The target is a DUF4138 domain-containing protein from Flavobacteriaceae.

Target sequence: ESIGFERPKFTEGSDSTNVANLFTDKTFYYERFCSYLLTRKQKIGSIQKRKNGIVLSLENIVFDKEELYFVIKIENKSSLDYDLNFLDVSTQTRKQGKKKSIQRISQLPNFKYDVPAKVSEKQIRRMVYVLPKFSLSNDKMVVLELNEKTGERNLKLKVSNKYINNPN

Starting minibinder sequence: PNKEERKILEEQLQTAYFIRYVINLSILIVLDLITKTKFDIMDAKDEGNEKKAKELEKILKELEEIEEILREQKEIIEKIIEKIKKML

Backbone model:
Amino acid sequence: ESIGFERPKFTEGSDSTNVANLFTDKTFYYERFCSYLLTRKQKIGSIQKRKNGIVLSLENIVFDKEELYFVIKIENKSSLDYDLNFLDVSTQTRKQGKKKSIQRISQLPNFKYDVPAKVSEKQIRRMVYVLPKFSLSNDKMVVLELNEKTGERNLKLKVSNKYINNPN
Amino acid sequence: PNKEERKILEEQLQTAYFIRYVINLSILIVLDLITKTKFDIMDAKDEGNEKKAKELEKILKELEEIEEILREQKEIIEKIIEKIKKML
Repeated sequence: ESIGFERPKFTEGSDSTNVANLFTDKTFYYERFCSYLLTRKQKIGSIQKRKNGIVLSLENIVFDKEELYFVIKIENKSSLDYDLNFLDVSTQTRKQGKKKSIQRISQLPNFKYDVPAKVSEKQIRRMVYVLPKFSLSNDKMVVLELNEKTGERNLKLKVSNKYINNPN
Repeated sequence: PNKEERKILEEQLQTAYFIRYVINLSILIVLDLITKTKFDIMDAKDEGNEKKAKELEKILKELEEIEEILREQKEIIEKIIEKIKKML
């Protein structure tokens, strides 16, 4: 800078201000990884549940740095907006015959990417849940539970353990 | 410190803040390159191009080594900043 251009002046914490929360190394990495992940086409066959014009799909599971990235799609084929209350990922015991002992354990995500407050009529929304890695025994499965705010269009999508144990 | 010494320290601190900013930006650039390379590896594997995938894995390893170096430099500059601040 020998021609008189001014350099930005830097003070204590200028690159670590409240704006820096958007640029933390970890958050930046999650956002870049998830954005690239959402550019990929669906890798898992038809893992979806349909109910009352709402379609919940699991498109891909990718492993990176000891974390599992779940690519989830919600399609609203109905004429009513879908107000999202929650989308939960849990593990539970697979029901064998009439056995009653079912234990469900929610898996808390480390990061959620592009999760909407609502899915408008005729819209498709894709999102990513980032979870600490886990593996499942043969007697367990993953359940994605989609719940509507002030409504009854609730879905449970059951996912075989093989997709969790053999991510892409 | 007297008035002149304090002015020098403040200028040094401003320079150190600038160096930290450049290091932080470099880390973000390297992280973006790492993510892109990981997805290019996935694409190469999807295409069955194992030679390209292996070449990209070597590049990924080099980028991860660069990230490690940058983070070490970040630790050094943070210590320098704290030392200057204590002298003020």

Every structure and every effect on binding described here is a computed prediction, not a measurement.

## Position 17

Is p.Tyr17Phe expected to increase the binder's affinity for the target? No; no change is expected. On the binder's first helix, Tyr17 rests against target Phe10, Thr11 and Glu12, whereas phenylalanine only grazes Phe10, so these contacts seem to contribute little. The starting design remains the template, the best design so far, from which each candidate is made.

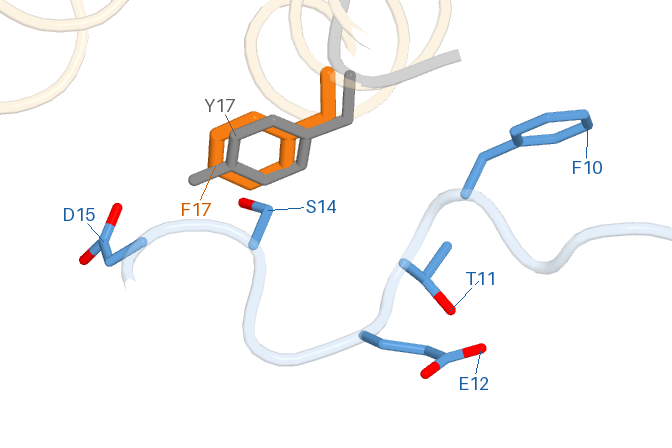
Binder p.Tyr17Phe near target Phe10, Thr11 and Glu12, with the old side chain gray, the new one orange and target residues blue. The close-ups each come from a single predicted structure, whose polar contacts are dashed; the text goes by what most predictions agree on, which may be fewer bonds.

## Positions 14 and 34

Do p.Gln14Phe and p.Ile34Tyr leave predicted binding unchanged? No, it falls sharply. Binder position 14 trades target Lys9 for Arg7 and Phe10. Binder Ile34 has no steady partner, but tyrosine there meets target Tyr29 and Lys65, and binder Lys38 loses its hydrogen bond to Tyr29. The new ring may disrupt that bond, though either substitution could be responsible for the decline.

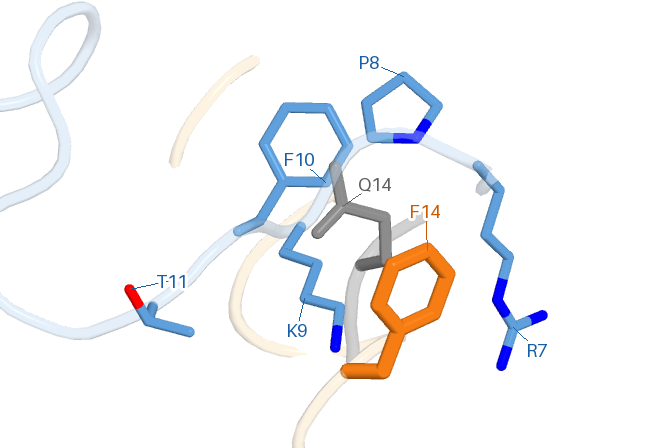
Binder p.Gln14Phe near target Arg7, Lys9 and Phe10.

## Position 35

Is predicted binding worse or better with p.Thr35Arg? Much worse. Thr35, on the binder's first helix, lies against target Arg32, and with arginine there the binder cannot be placed reliably. A long, positive side chain probably crowds and repels the target's arginine.

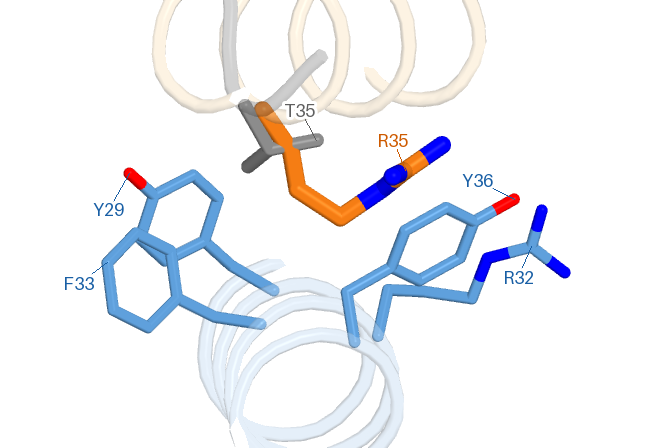
Binder p.Thr35Arg with target Tyr29, Arg32, Phe33 and Tyr36.

## Positions 21 and 27

Is the candidate with p.Tyr21Met and p.Ile27His predicted to bind worse than the template? No, about the same, and the template stays. Binder Met21 touches target Phe10 as the tyrosine does, suggesting that a ring is unnecessary here. Neither residue at binder position 27 makes lasting contact with the target.

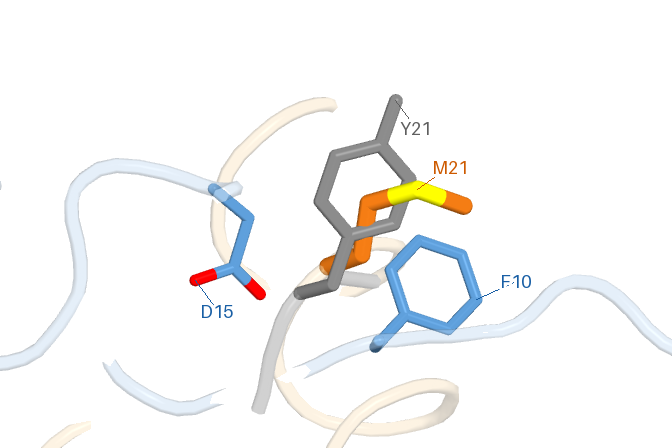
Binder p.Tyr21Met near target Phe10 and Asp15.

## Positions 21 and 42

Are p.Tyr21Phe and p.Met42Tyr expected to increase affinity? No; a decrease is expected. Binder Phe21 keeps target Phe10 and adds Ser16. Late in the first helix, binder Tyr42 retains methionine's contacts with target Phe33 and Arg40 and adds Tyr36 and Val62, but binder Lys38 no longer sits snugly against target Asp64. The bulkier ring at 42 may disturb its neighbors, although the two substitutions cannot be judged separately.

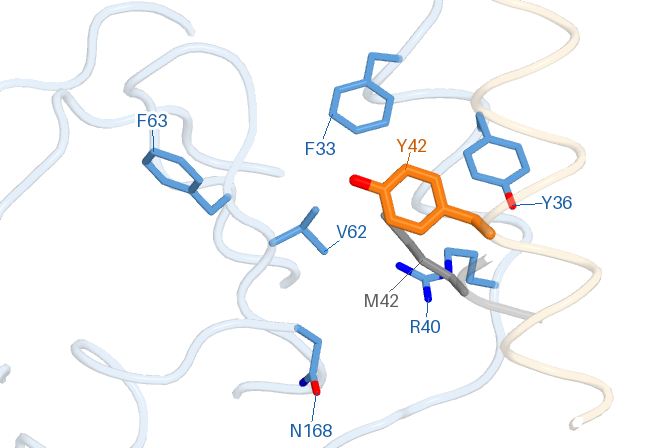
Binder p.Met42Tyr with target Phe33, Tyr36, Arg40 and Val62.

## Positions 17 and 31

Do p.Tyr17Trp and p.Leu31Val leave modelled binding unchanged? Yes, essentially, and neither is kept. Binder Trp17 covers the same target residues as tyrosine, Phe10, Thr11 and Glu12, so its larger ring finds no new partner. At binder position 31, neither leucine nor valine consistently reaches the target in this pose.

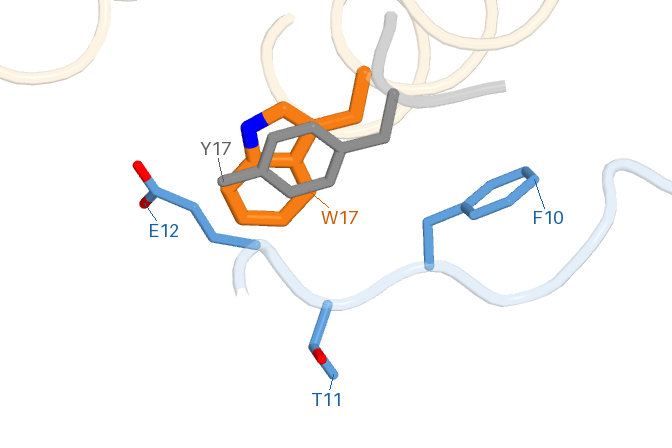
Binder p.Tyr17Trp beside target Phe10, Thr11 and Glu12.

## Position 32

Is predicted binding worse or better with p.Asp32Trp? Better, and this candidate becomes the template. Binder Asp32 forms a salt bridge with target Arg32; tryptophan instead lies against both Arg32 and Phe28 of the target. Binder Thr35 also gains a hydrogen bond to that arginine, and binder Leu28 meets target Asp25. A broad ring suits aromatic and arginine neighbors, and the added contacts plausibly outweigh the lost charge pair.

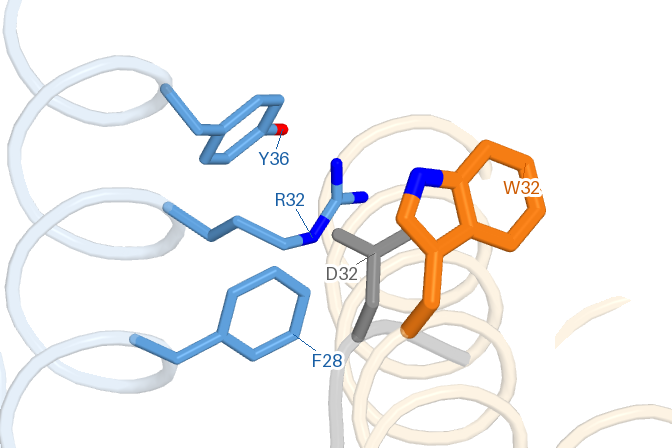
Binder p.Asp32Trp with target Phe28, Arg32 and Tyr36.

## Position 17 again

Is the binder predicted to be worse after p.Tyr17Phe than the new template? No, it is about the same, and tyrosine stays. This time binder Phe17 preserves the contacts with target Phe10, Thr11 and Glu12. The hydroxyl group appears dispensable in both backgrounds.

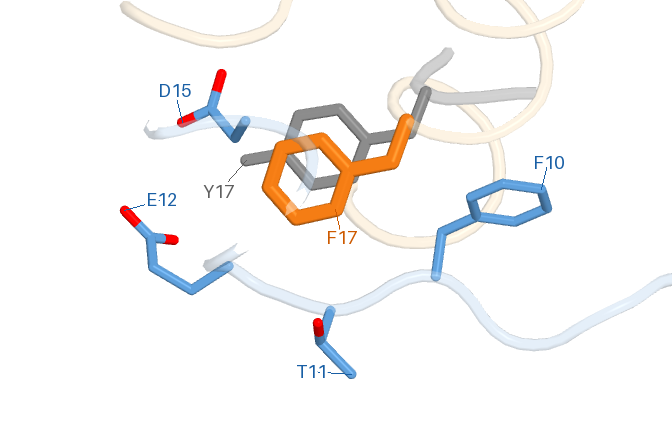
Binder p.Tyr17Phe beside target Phe10, Thr11 and Glu12.

## Positions 32 and 42

Are p.Trp32Asp and p.Met42Phe expected to increase affinity? No; a large decrease is expected. Binder Asp32 recovers its salt bridge to target Arg32 but gives up Phe28. Binder Phe42 adds target Val62 to methionine's partners, Phe33, Tyr36 and Arg40. The binder shifts, its Leu28 moving from target Asp25 and Phe28 to Val19 and Phe23. Undoing the favorable tryptophan probably explains part of the loss; the share due to phenylalanine is uncertain.

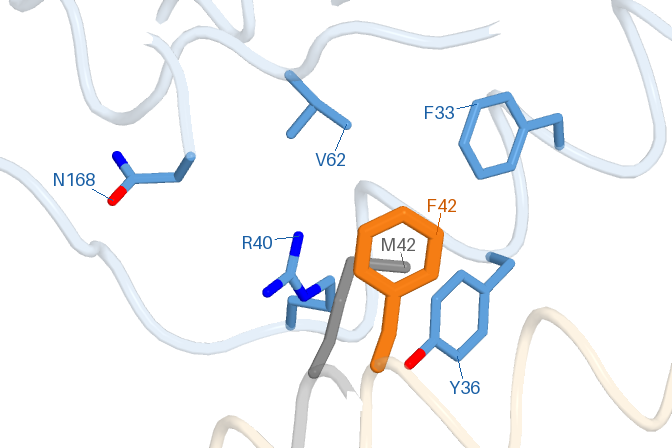
Binder p.Met42Phe with target Phe33, Tyr36, Arg40 and Val62.

## Position 42

Does p.Met42Glu leave predicted binding unchanged? No, it drops steeply. Binder Met42 nestles against target Phe33, Tyr36 and Arg40, while glutamate only brushes Arg40. The binder moves, losing hydrogen bonds from its Thr35 to target Arg32 and, through the backbone, between its Phe39 and target Tyr36. A new salt bridge from binder Asp43 to target Arg40 does not compensate. Despite the nearby positive charge, this spot seems to need a nonpolar side chain.

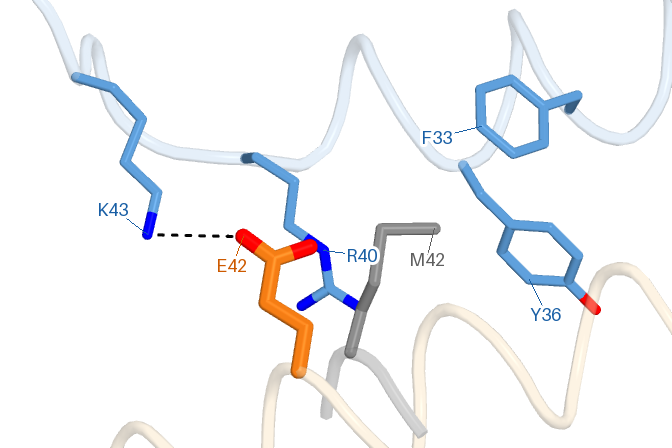
Binder p.Met42Glu with target Phe33, Tyr36, Arg40 and Lys43.

## Positions 32 and 38

Is computed binding worse or better with p.Trp32Lys and p.Lys38Asp? Far worse. In the template, binder Trp32 contacts target Phe28 and Arg32, while binder Lys38 hydrogen bonds to target Tyr29, touches Phe33 and pairs with Asp64. The candidate has no dependable bound arrangement. Lysine would face target Arg32 and aspartate target Asp64, so repulsion at either site is plausible.

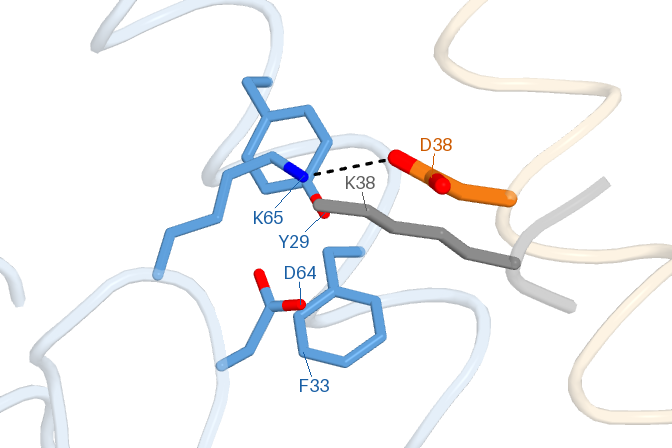
Binder p.Lys38Asp with target Tyr29, Phe33, Asp64 and Lys65.

## Position 71

Is the candidate with p.Arg71Tyr predicted to bind worse than the template? No, about equally well, and arginine stays. On the binder's second helix, Arg71 forms a salt bridge with target Asp25, which tyrosine replaces with a hydrogen bond. Either polar contact may suffice, or neither may matter much.

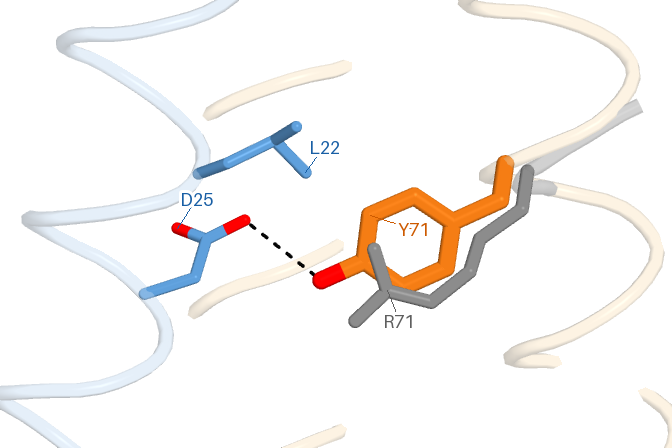
Binder p.Arg71Tyr near target Leu22 and Asp25.

## Positions 32 and 35

Are p.Trp32Glu and p.Thr35Ile expected to increase affinity? Yes, an increase is expected, and both enter the template. Binder Glu32 gives up tryptophan's contact with target Phe28 but forms a salt bridge to Arg32 and a hydrogen bond to Tyr36. Binder Ile35 loses threonine's hydrogen bond to target Arg32, yet keeps touching Tyr29 and Arg32 and adds Phe33 and Tyr36.

As the pose adjusts, binder Lys36 meets target Tyr36, binder Phe39 leaves target Arg32 for Leu37 and Arg40, and binder Met42 leaves target Phe33. Isoleucine plausibly suits the aromatic patch, and glutamate reaches farther than the original aspartate, but neither substitution can be credited alone.

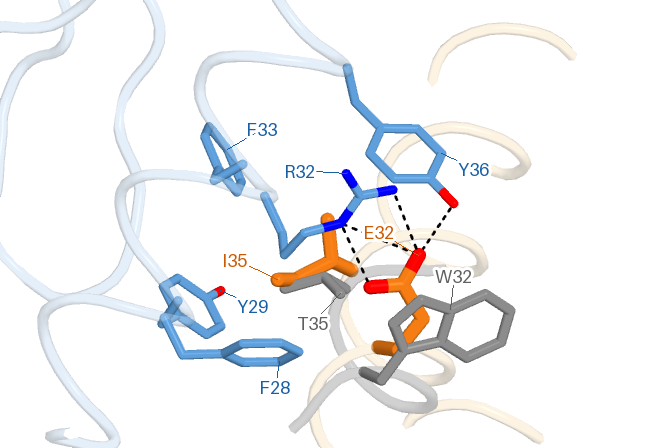
Binder p.Trp32Glu and p.Thr35Ile with target Phe28, Tyr29, Arg32, Phe33 and Tyr36.

## Position 35 again

Does p.Ile35Arg leave predicted binding unchanged? No, it goes down greatly. Binder Ile35 fits among target Tyr29, Arg32, Phe33 and Tyr36, whereas arginine leaves the binder's placement uncertain. As when it replaces threonine, its length and charge probably conflict with this patch.

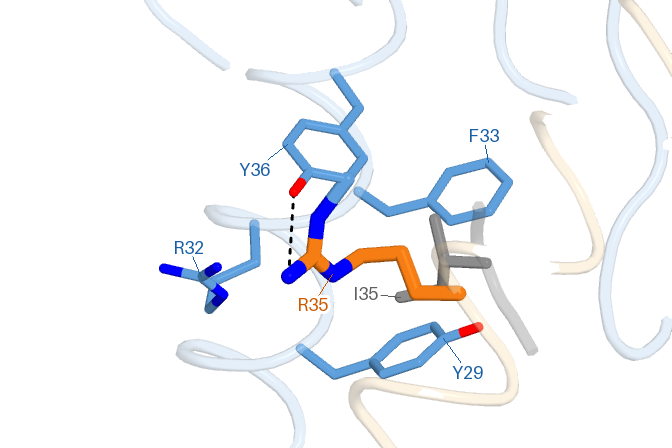
Binder p.Ile35Arg with target Tyr29, Arg32, Phe33 and Tyr36.

## Position 74

Is modelled binding worse or better with p.Lys74Glu? Neither; it is about the same, and the template stands. Lys74, on the binder's second helix, only skims target Asp25. Glutamate gains a hydrogen bond to target Asn21 but brings a like charge near Asp25, and the two effects may cancel.

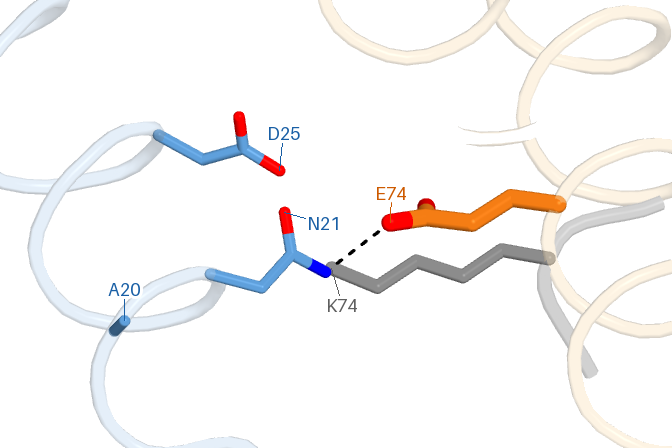
Binder p.Lys74Glu near target Ala20, Asn21 and Asp25.

## Position 39

Is the binder predicted to be worse after p.Phe39Lys than the template? Yes, much worse. Binder Phe39 spans target Phe33, Tyr36, Leu37 and Arg40, of which lysine retains only Tyr36. The pose changes: binder Arg20 pairs with target Asp15, but binder Glu82 nears the like-charged target Glu12, and binder Lys36 leaves target Tyr36. Losing a broad nonpolar contact and adding positive charge near target Arg40 are likely causes.

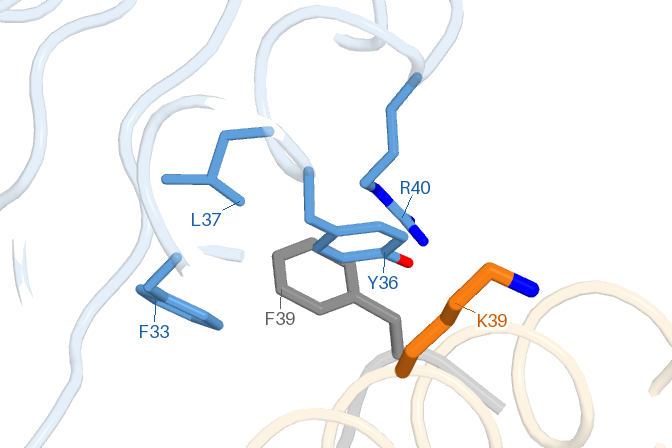
Binder p.Phe39Lys with target Phe33, Tyr36, Leu37 and Arg40.

## Positions 18 and 35

Are p.Phe18Val and p.Ile35Lys expected to increase affinity? No; a large decrease is expected. In the template, binder Phe18 has no stable target contact, while binder Ile35 engages target Tyr29, Arg32, Phe33 and Tyr36. The candidate yields no trustworthy pose in which to inspect new contacts. Lysine is the likelier cause, given the arginine results at this position, but its effect is not isolated.

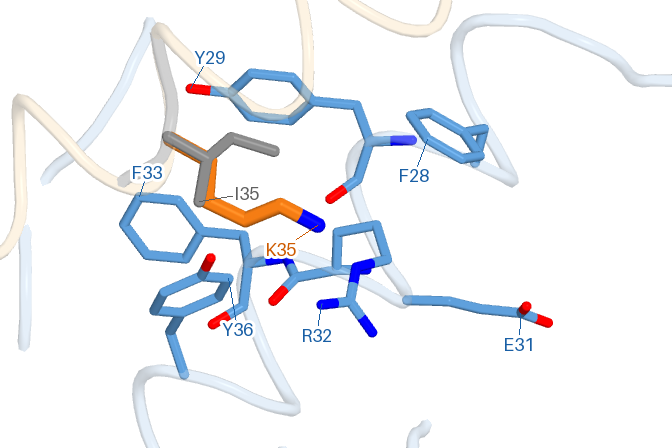
Binder p.Ile35Lys, overlaid on the template's pose, with target Tyr29, Arg32, Phe33 and Tyr36.

## What does this target want from a binder?

The best design carries p.Asp32Glu and p.Thr35Ile relative to the start. It is predicted to bind far better than the starting design, and its interface is modelled with confidence.

Final sequence: PNKEERKILEEQLQTAYFIRYVINLSILIVLELIIKTKFDIMDAKDEGNEKKAKELEKILKELEEIEEILREQKEIIEKIIEKIKKML

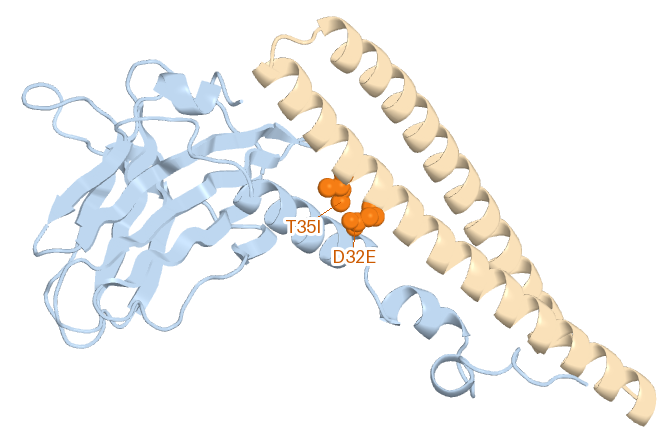
The final complex, with the target pale blue, the binder pale orange, and the side chains from p.Asp32Glu and p.Thr35Ile as orange spheres.

The predictions favor a nonpolar ridge on the binder's first helix, facing target Tyr29, Phe33, Tyr36, Leu37 and Arg40. It consists of a branched isoleucine at 35, an aromatic phenylalanine at 39 and a flexible methionine at 42.

Around that ridge they favor complementary charges: binder Glu32 with target Arg32, binder Lys38 with target Asp64, and binder Asp43 and Asp46 with target Arg40, although these two aspartates are never varied. Glutamate at 32 is supported only together with Ile35; alongside Thr35, tryptophan there outperforms aspartate. Binder positions 17, 21, 27, 71 and 74 appear more tolerant.

The predictions argue against positive charge at binder positions 35 and 39, negative charge at 42, and the combination of Lys32 with Asp38. Aromatic rings at binder positions 34 and 42 also deserve caution: although tried only alongside other substitutions, they add contacts in candidates whose predicted binding falls.